# Shaping a minibinder for an H-NS-like protein

The target is the DNA-binding protein H-NS-like C-terminal domain-containing protein from Hyphomicrobium.

Target sequence: MKASELAGLSLKELRVLQERVEAAISEREKQDRADVRAKLADMAEKAGFSVGELFGSGRNQKRGAAPIKFRNPKDPSQTWTGRGRRPNWMVEAGGDFDRFRV

Starting binder: SEEEMERLMREMMELYEEMQRIMREEEEIARREPTEREARYLREWEDFYEQFQEVYQMMMRAMEERLRRSRRRRRRRRRRRRR

Co-folded model of the target and the binder:
């Protein structure tokens, strides 16, 4: 947008433009972090991990880091406390689930 | 395979080095008396960077452990064949 065009705007129009620019900057900042997250997720999937719970949550991740008994090496965020239905990644291991014990 | 795991670990290390470079640039902003907007961005970036470090360390440890187990299993197989 040219400087001469800015000079023709009213104060109200300038405030609206400022809000739009700030929103665009905020969205770009979020996109940059999302791009890094996507790169890490791609590498994790190639290594056999799932990263669905690795970023952004924080509530269960901060509390859940303590009560884990088993962890999937393909998805470090996939955990099992020993309660309820056994996850498929544990079933595929056969009888060697002790290798996943934390 | 072990070769694929080593390649992925190198790629992760390169991404981590890039994140460290970005973090150093953000520290320069913090030294220059940031505006209110810059301070919010720095806080959001620092929170993201901490989460990234946790994920990175967790994955690297798991991948290293898998690599060690694979190498030990290959050594046991070689010993059994030589008998």
């Amino acid at each position: 947008m040219k400087a001469s065009e800015l000079a023709g705007l009213s104060l109200k129009e300038l405030r609206v433009l400022q809000e739009r620019v700030e929103a665009a900057i905020s969205e770009r900042e979020k996109q940059d972090r999302a791009d890094v997250r996507a790169k890490l997720a791609d590498m994790a999937e190639k290594a056999g991990f799932s990263v669905g719970e690795l970023f952004g949550s924080g509530r269960n991740q901060k509390r859940g880091a303590a009560p884990i008994k088993f962890r999937n090496p393909k998805d470090p965020s996939q955990t099992w406390t020993g309660r309820g239905r056994r996850p498929n990644w544990m079933v595929e291991a056969g009888g060697d689930f002790d290798r996943f014990r934390v | 395979s072990e070769e694929e795991m080593e390649r992925l670990m190198r790629e992760m290390m390169e991404l981590y080095e890039e994140m460290q470079r970005i973090m150093r640039e953000e520290e320069e902003i913090a030294r220059r008396e940031p505006t209110e907007r810059e301070a919010r961005y720095l806080r959001e970036w620092e929170d993201f960077y901490e989460q990234f470090q946790e994920v990175y360390q967790m994955m690297m440890r798991a991948m290293e452990e898998r690599l060690r187990r694979s190498r030990r299993r290959r050594r046991r197989r070689r010993r059994r064949r030589r008998r």

All structures and outcomes described here are computed, not measured.

## Contacts along both binder helices

Problem: What does L15→V/E44→D do to the starting binder?

Solution: The variant scores below the start and is dropped. In binder helix 1, L15 rests against target K39 and M43; in helix 2, E44 forms a salt bridge with target R33. Shorter side chains may reach these poorly, but the variant has no reliable pose to inspect.

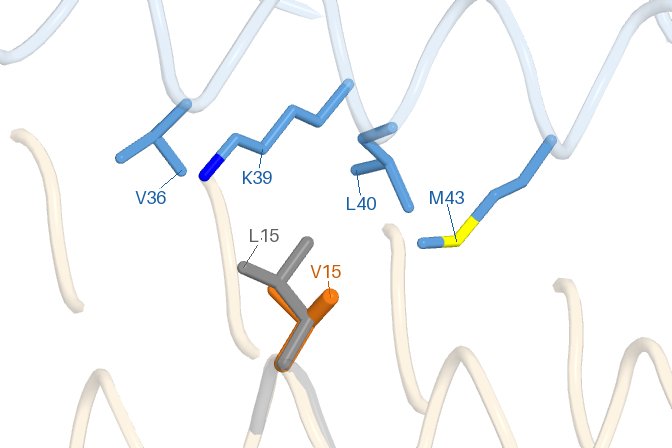
L15→V near target V36, K39, L40 and M43, with the old side chain gray, the new orange and target residues blue. Each close-up shows one of several predicted models, with close polar atoms joined by dashes; the description keeps to bonds found in a majority of the models.

Problem: How does Q51→N/M58→L/M63→S fare in helix 2?

Solution: It is expected to be a weaker binder than the start. Binder Q51 touches target F55 and hydrogen-bonds to the G56 backbone, binder M63 meets target A47, and M58 has no regular partner. Shortening positions 51 and 63 could cost those contacts, though the new pose is uncertain.

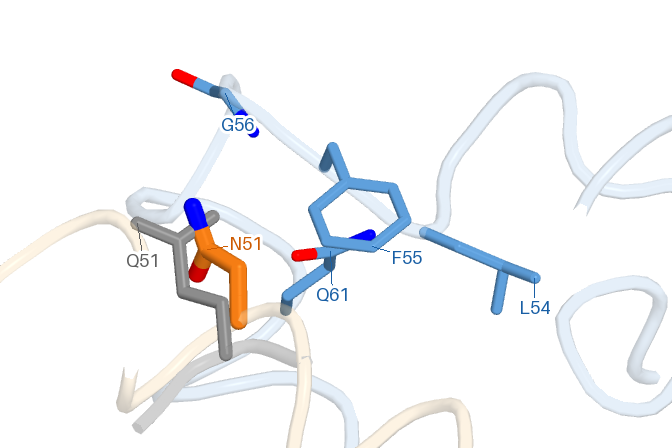
Q51→N near target L54, F55 and G56.

Problem: What follows from adding a hydroxyl with F52→Y?

Solution: It is predicted to be harmless, and the start remains the incumbent. Phenylalanine touches target V36, L40 and F55, while tyrosine keeps only L40. The binder shifts and its M59 gains target F49, perhaps compensating.

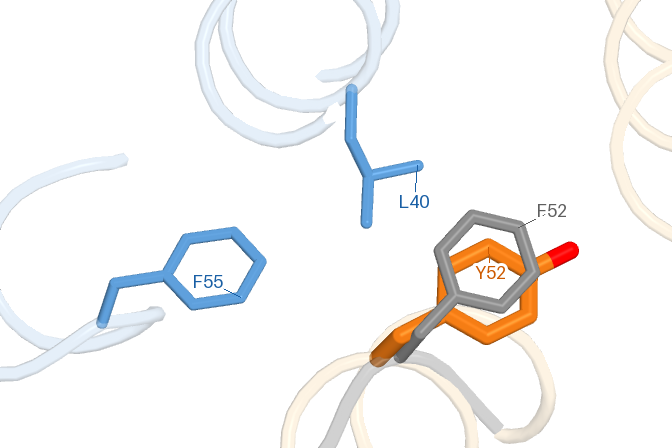
F52→Y beside target L40 and F55.

## Around target E29 and the flanks

Problem: What happens with E18→V/Y41→M, one replacement in each helix?

Solution: The pair scores above the start and becomes the incumbent. Position 18 has no lasting contact either way, and methionine, like tyrosine, lies against target E29. In the shifted pose, binder L15 gains target L40 and binder W45 gains target D32, although binder E26 nears the like-charged E29. The added packing may explain the gain, but neither replacement is isolated.

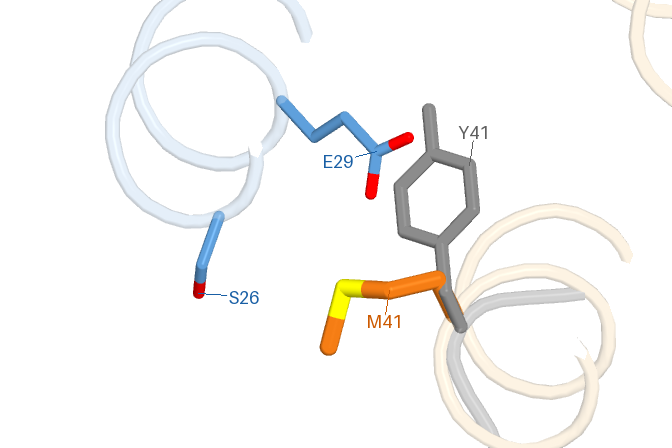
Y41→M beside target S26 and E29.

Problem: How does E46→K/Q57→P compare with this incumbent?

Solution: It is predicted to destabilize the complex severely. Binder E46 and Q57 touch target R85 and F97, respectively, outside the main site, and the variant has no dependable pose. Proline within helix 2 plausibly disrupts its backbone hydrogen bonds, though the charge reversal may also matter.

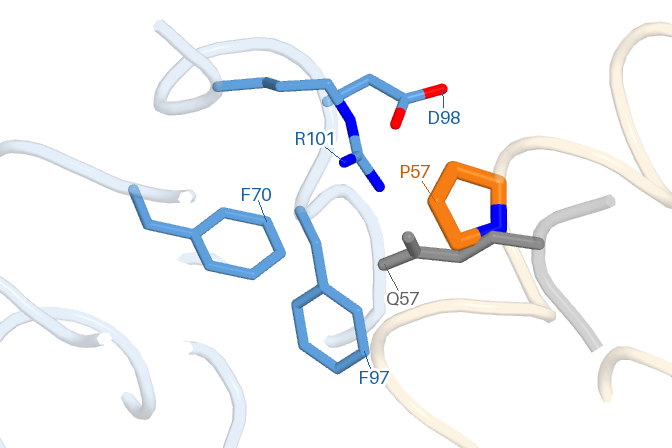
Q57→P near target F70, F97, D98 and R101.

Problem: What is the effect of E11→R/R66→N?

Solution: This step scores far below the incumbent. Binder E11 leans on target M43, and binder R66 hydrogen-bonds to the target's A47 backbone. Asparagine may be too short for that bond, but the variant cannot be placed reliably.

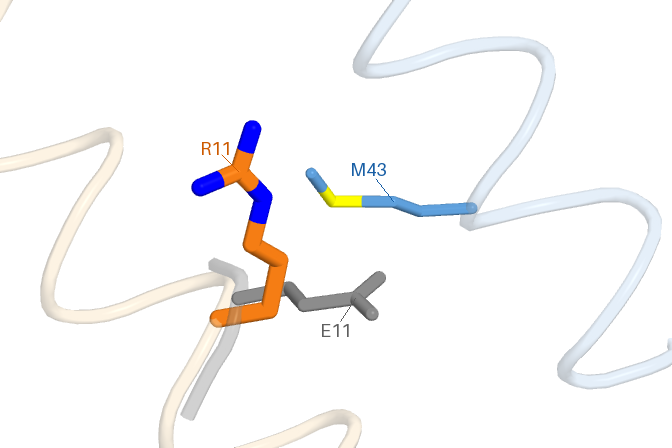
E11→R beside target M43.

Problem: What does M41→S do on its own?

Solution: It is predicted to stabilize the complex and is kept. Methionine only lies against target E29, whereas serine hydrogen-bonds to it; a small hydroxyl donor seems well suited to this carboxylate. Binder L8 also gains target M43 and binder R37 gains target I25, although binder E44 approaches E29's negative charge.

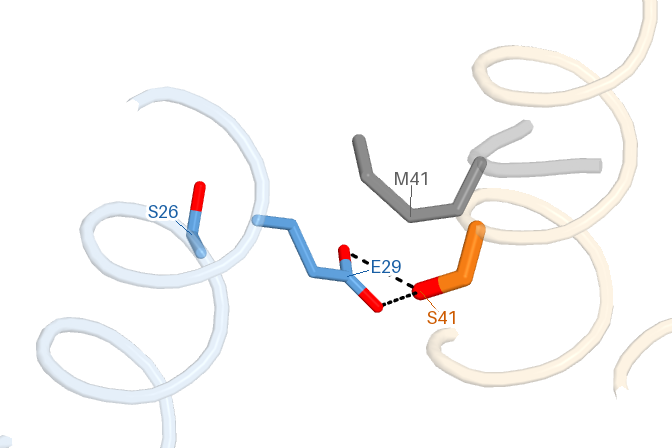
M41→S beside target S26 and E29.

Problem: One helical turn along, what comes of E44→H?

Solution: It scores level with the incumbent and is not adopted. Glutamate pairs with target R33 but sits near target E29; histidine, in a shifted pose, only grazes R33. Losing an attraction and a repulsion together may cancel out.

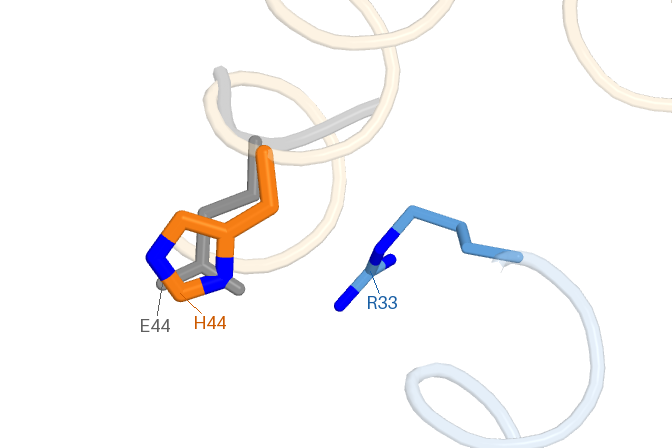
E44→H beside target R33.

## The hydrophobic face and its rim

Problem: How does E50→A/M58→V affect the design?

Solution: The pair is predicted to be harmless, but the incumbent stays. Neither helix 2 position contacts the target consistently before or after, which may explain the indifference.

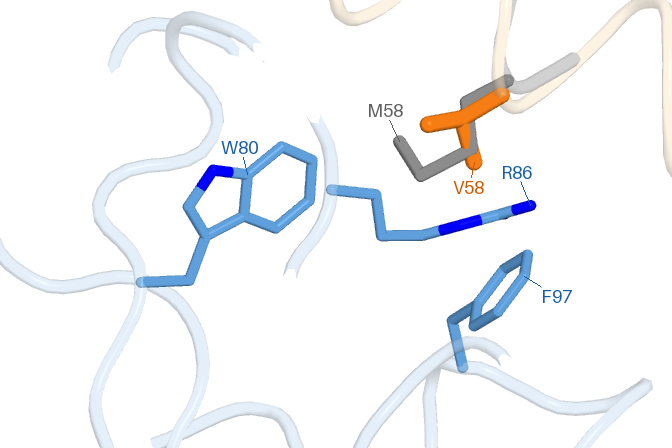
M58→V with target W80, R86 and F97.

Problem: What about M19→Y/W45→E/E50→D?

Solution: A much weaker binder is expected. Binder M19 meets target V36, and binder W45 lies across target D32 and R33, while E50 lacks a partner. Putting an acid in place of a broad ring near D32 is a plausible cause, though no trustworthy pose emerges.

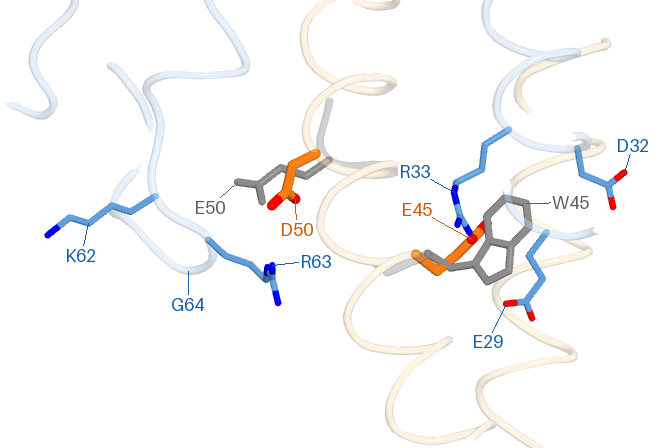
W45→E/E50→D with target E29, D32, R33, K62 and R63.

Problem: Where does M12→H/E44→D/F52→E stand?

Solution: It scores far below the incumbent. Binder M12 covers target M43, binder E44 pairs with target R33, and binder F52 sits on target V36 and L40. The new pose is unresolved, but burying glutamate against those two nonpolar residues is probably costly.

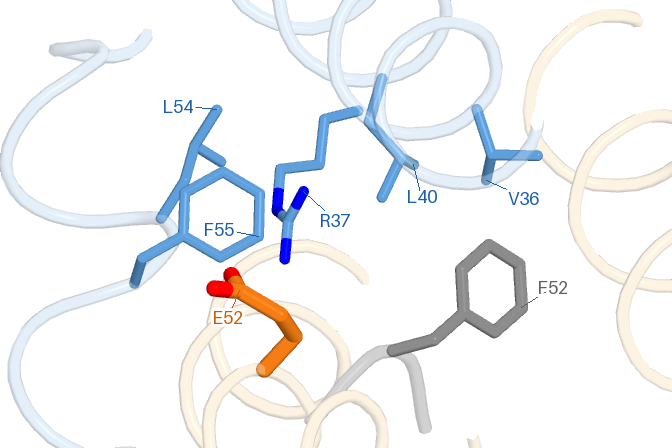
F52→E near target V36, L40, L54 and F55.

Problem: What results from E4→D/W45→Y?

Solution: This step is predicted to be harmful. Binder position 4 loses a faint contact with target K46. Tyrosine keeps target R33 but trades D32 for E29, and binder R37 gains a salt bridge to E29. The smaller ring may cover this surface less well, though either replacement could be responsible.

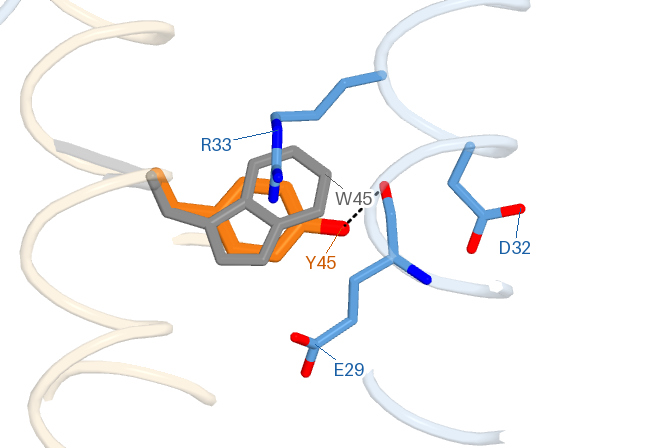
W45→Y beside target E29, D32 and R33.

Problem: Farther along helix 2, what does E54→R/M58→I/A62→S do?

Solution: The trio is predicted to be helpful and becomes the incumbent. As the pose shifts, binder I58 reaches target L54, where methionine had no regular contact. Position 54 loses its light touch on target S57, and serine retains alanine's contact with target F49. The new nonpolar packing is a plausible contributor, but the credit belongs to the set.

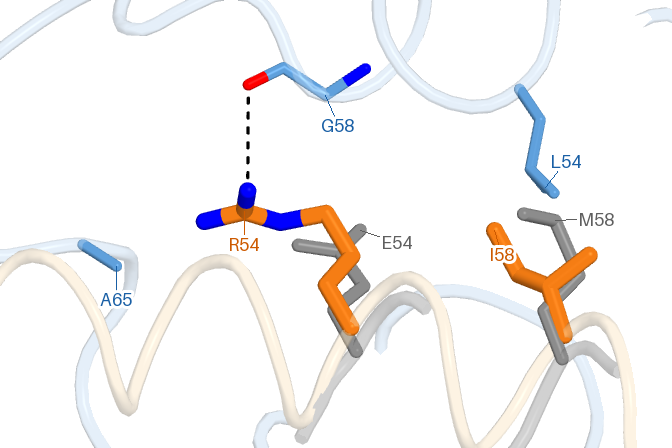
E54→R/M58→I with target L54, G58 and A65.

Problem: How does E50→I/V55→A compare?

Solution: It is expected to bind more weakly than the incumbent. Position 50 still has no consistent partner. Binder V55 touches target L40, L54 and F55, whereas alanine, in a shifted pose, misses L40, suggesting that it underfills this hydrophobic patch.

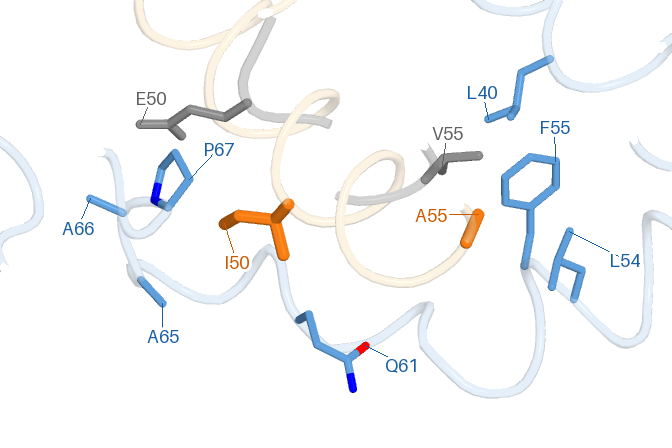
E50→I/V55→A with target L40, L54, F55, Q61 and A65.

## Along the target helix from E22 to M43

Problem: What follows from E11→I/R37→E?

Solution: The pair is predicted to be very harmful. Binder E11 contacts target M43, and binder R37 lies against target E22 and I25. Reversing the charge beside E22 could cause repulsion, although there is no credible new pose to confirm it.

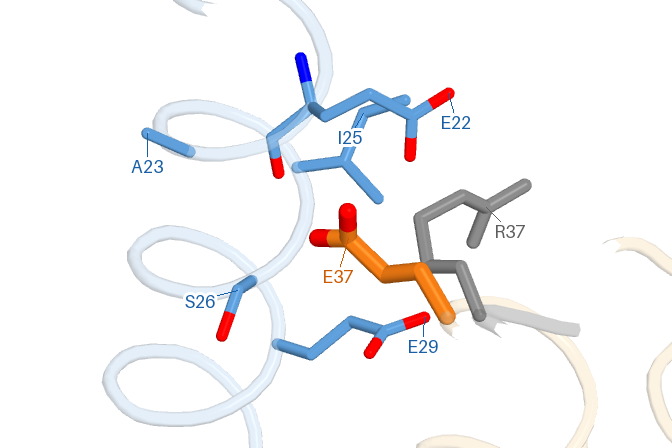
Binder R37→E near target E22, I25 and E29.

Problem: How does M19→F/R61→A fare?

Solution: It scores far below the incumbent. Position 19 touches target V36 before and after, and position 61 stays without a regular partner. The pose shifts, taking binder E44 away from target E29. These contacts do not explain the loss.

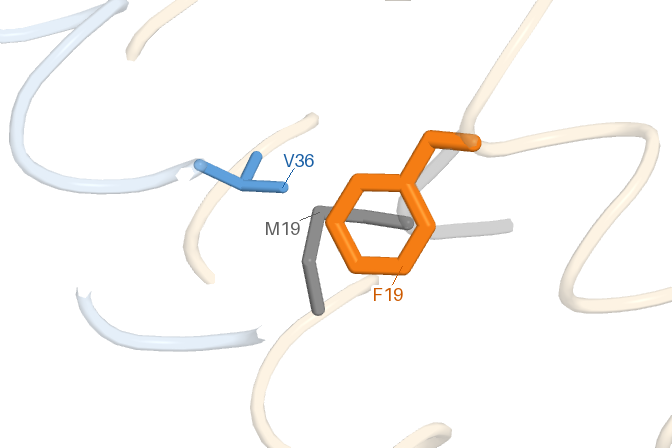
M19→F beside target V36.

Problem: What does L15→V/S41→D/D47→I do?

Solution: It is predicted to destabilize the complex. Valine keeps target K39 and M43 but loses V36 and L40. Aspartate replaces serine's hydrogen bond with a like charge beside target E29, while binder position 47 remains unengaged. In the shifted pose, binder W45 gains a hydrogen bond to E29, but binder E11 leaves M43 and binder E44 leaves both E29 and its salt-bridge partner R33. Lost packing and new repulsion may both contribute.

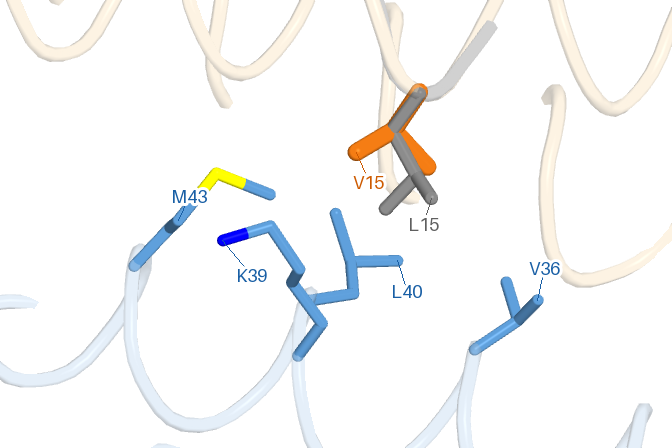
L15→V beside target V36, K39, L40 and M43.

Problem: What does W45→E do alone?

Solution: The variant is expected to be a far weaker binder. Tryptophan spans target E29, D32 and R33; glutamate retains only R33, forming a salt bridge. The binder shifts, and its Q51 gains packing and a backbone hydrogen bond with target F55. These gains apparently cannot replace the broad ring.

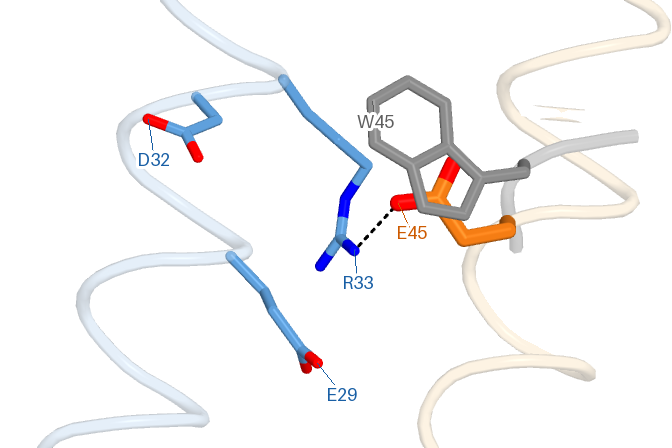
W45→E beside target E29, D32 and R33.

## The whole interface

The best design carries E18→V/Y41→S/E54→R/M58→I/A62→S. It scores far above the start, and its interface is predicted with confidence.

Final binder: SEEEMERLMREMMELYEVMQRIMREEEEIARREPTEREARSLREWEDFYEQFQRVYQIMMRSMEERLRRSRRRRRRRRRRRRR

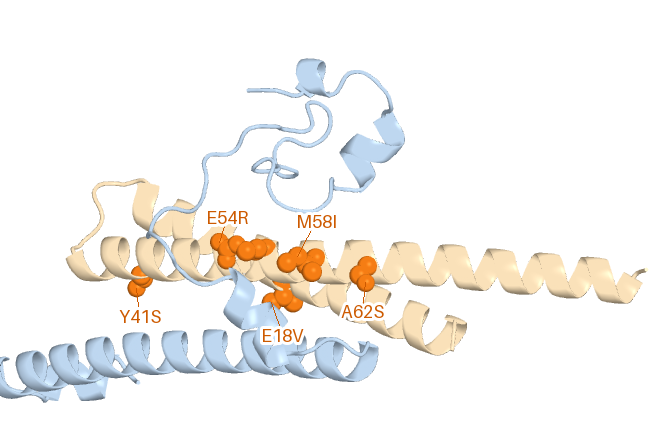
The final complex, with the target pale blue, the binder pale orange and side chains that differ from the start as orange spheres.

The predictions favor a nonpolar face spanning both binder helices. L8, M12, L15 and M19 follow the target helix from V36 to A47. Binder F48 and F52 cover target V36 and its neighbors, while binder V55, I58, M59 and M63 meet the patch containing target L40, F49, L54 and F55. Tyrosine is tolerated at 52.

At the polar end, the predictions favor a small hydrogen-bond donor at binder position 41 and tryptophan at 45, each supported by a single replacement. Position 44 accepts histidine. The best design also keeps arginines at 37, beside target E22, and at 66, bonded to the target's A47 backbone.

The clearest thing to avoid is glutamate at binder position 45. Combined replacements also argue, less directly, against acids at 37, 41 and 52, smaller side chains at 15 and 55, and proline within helix 2. Both steps that put an aromatic ring at 19 score far below their incumbents, though neither isolates it.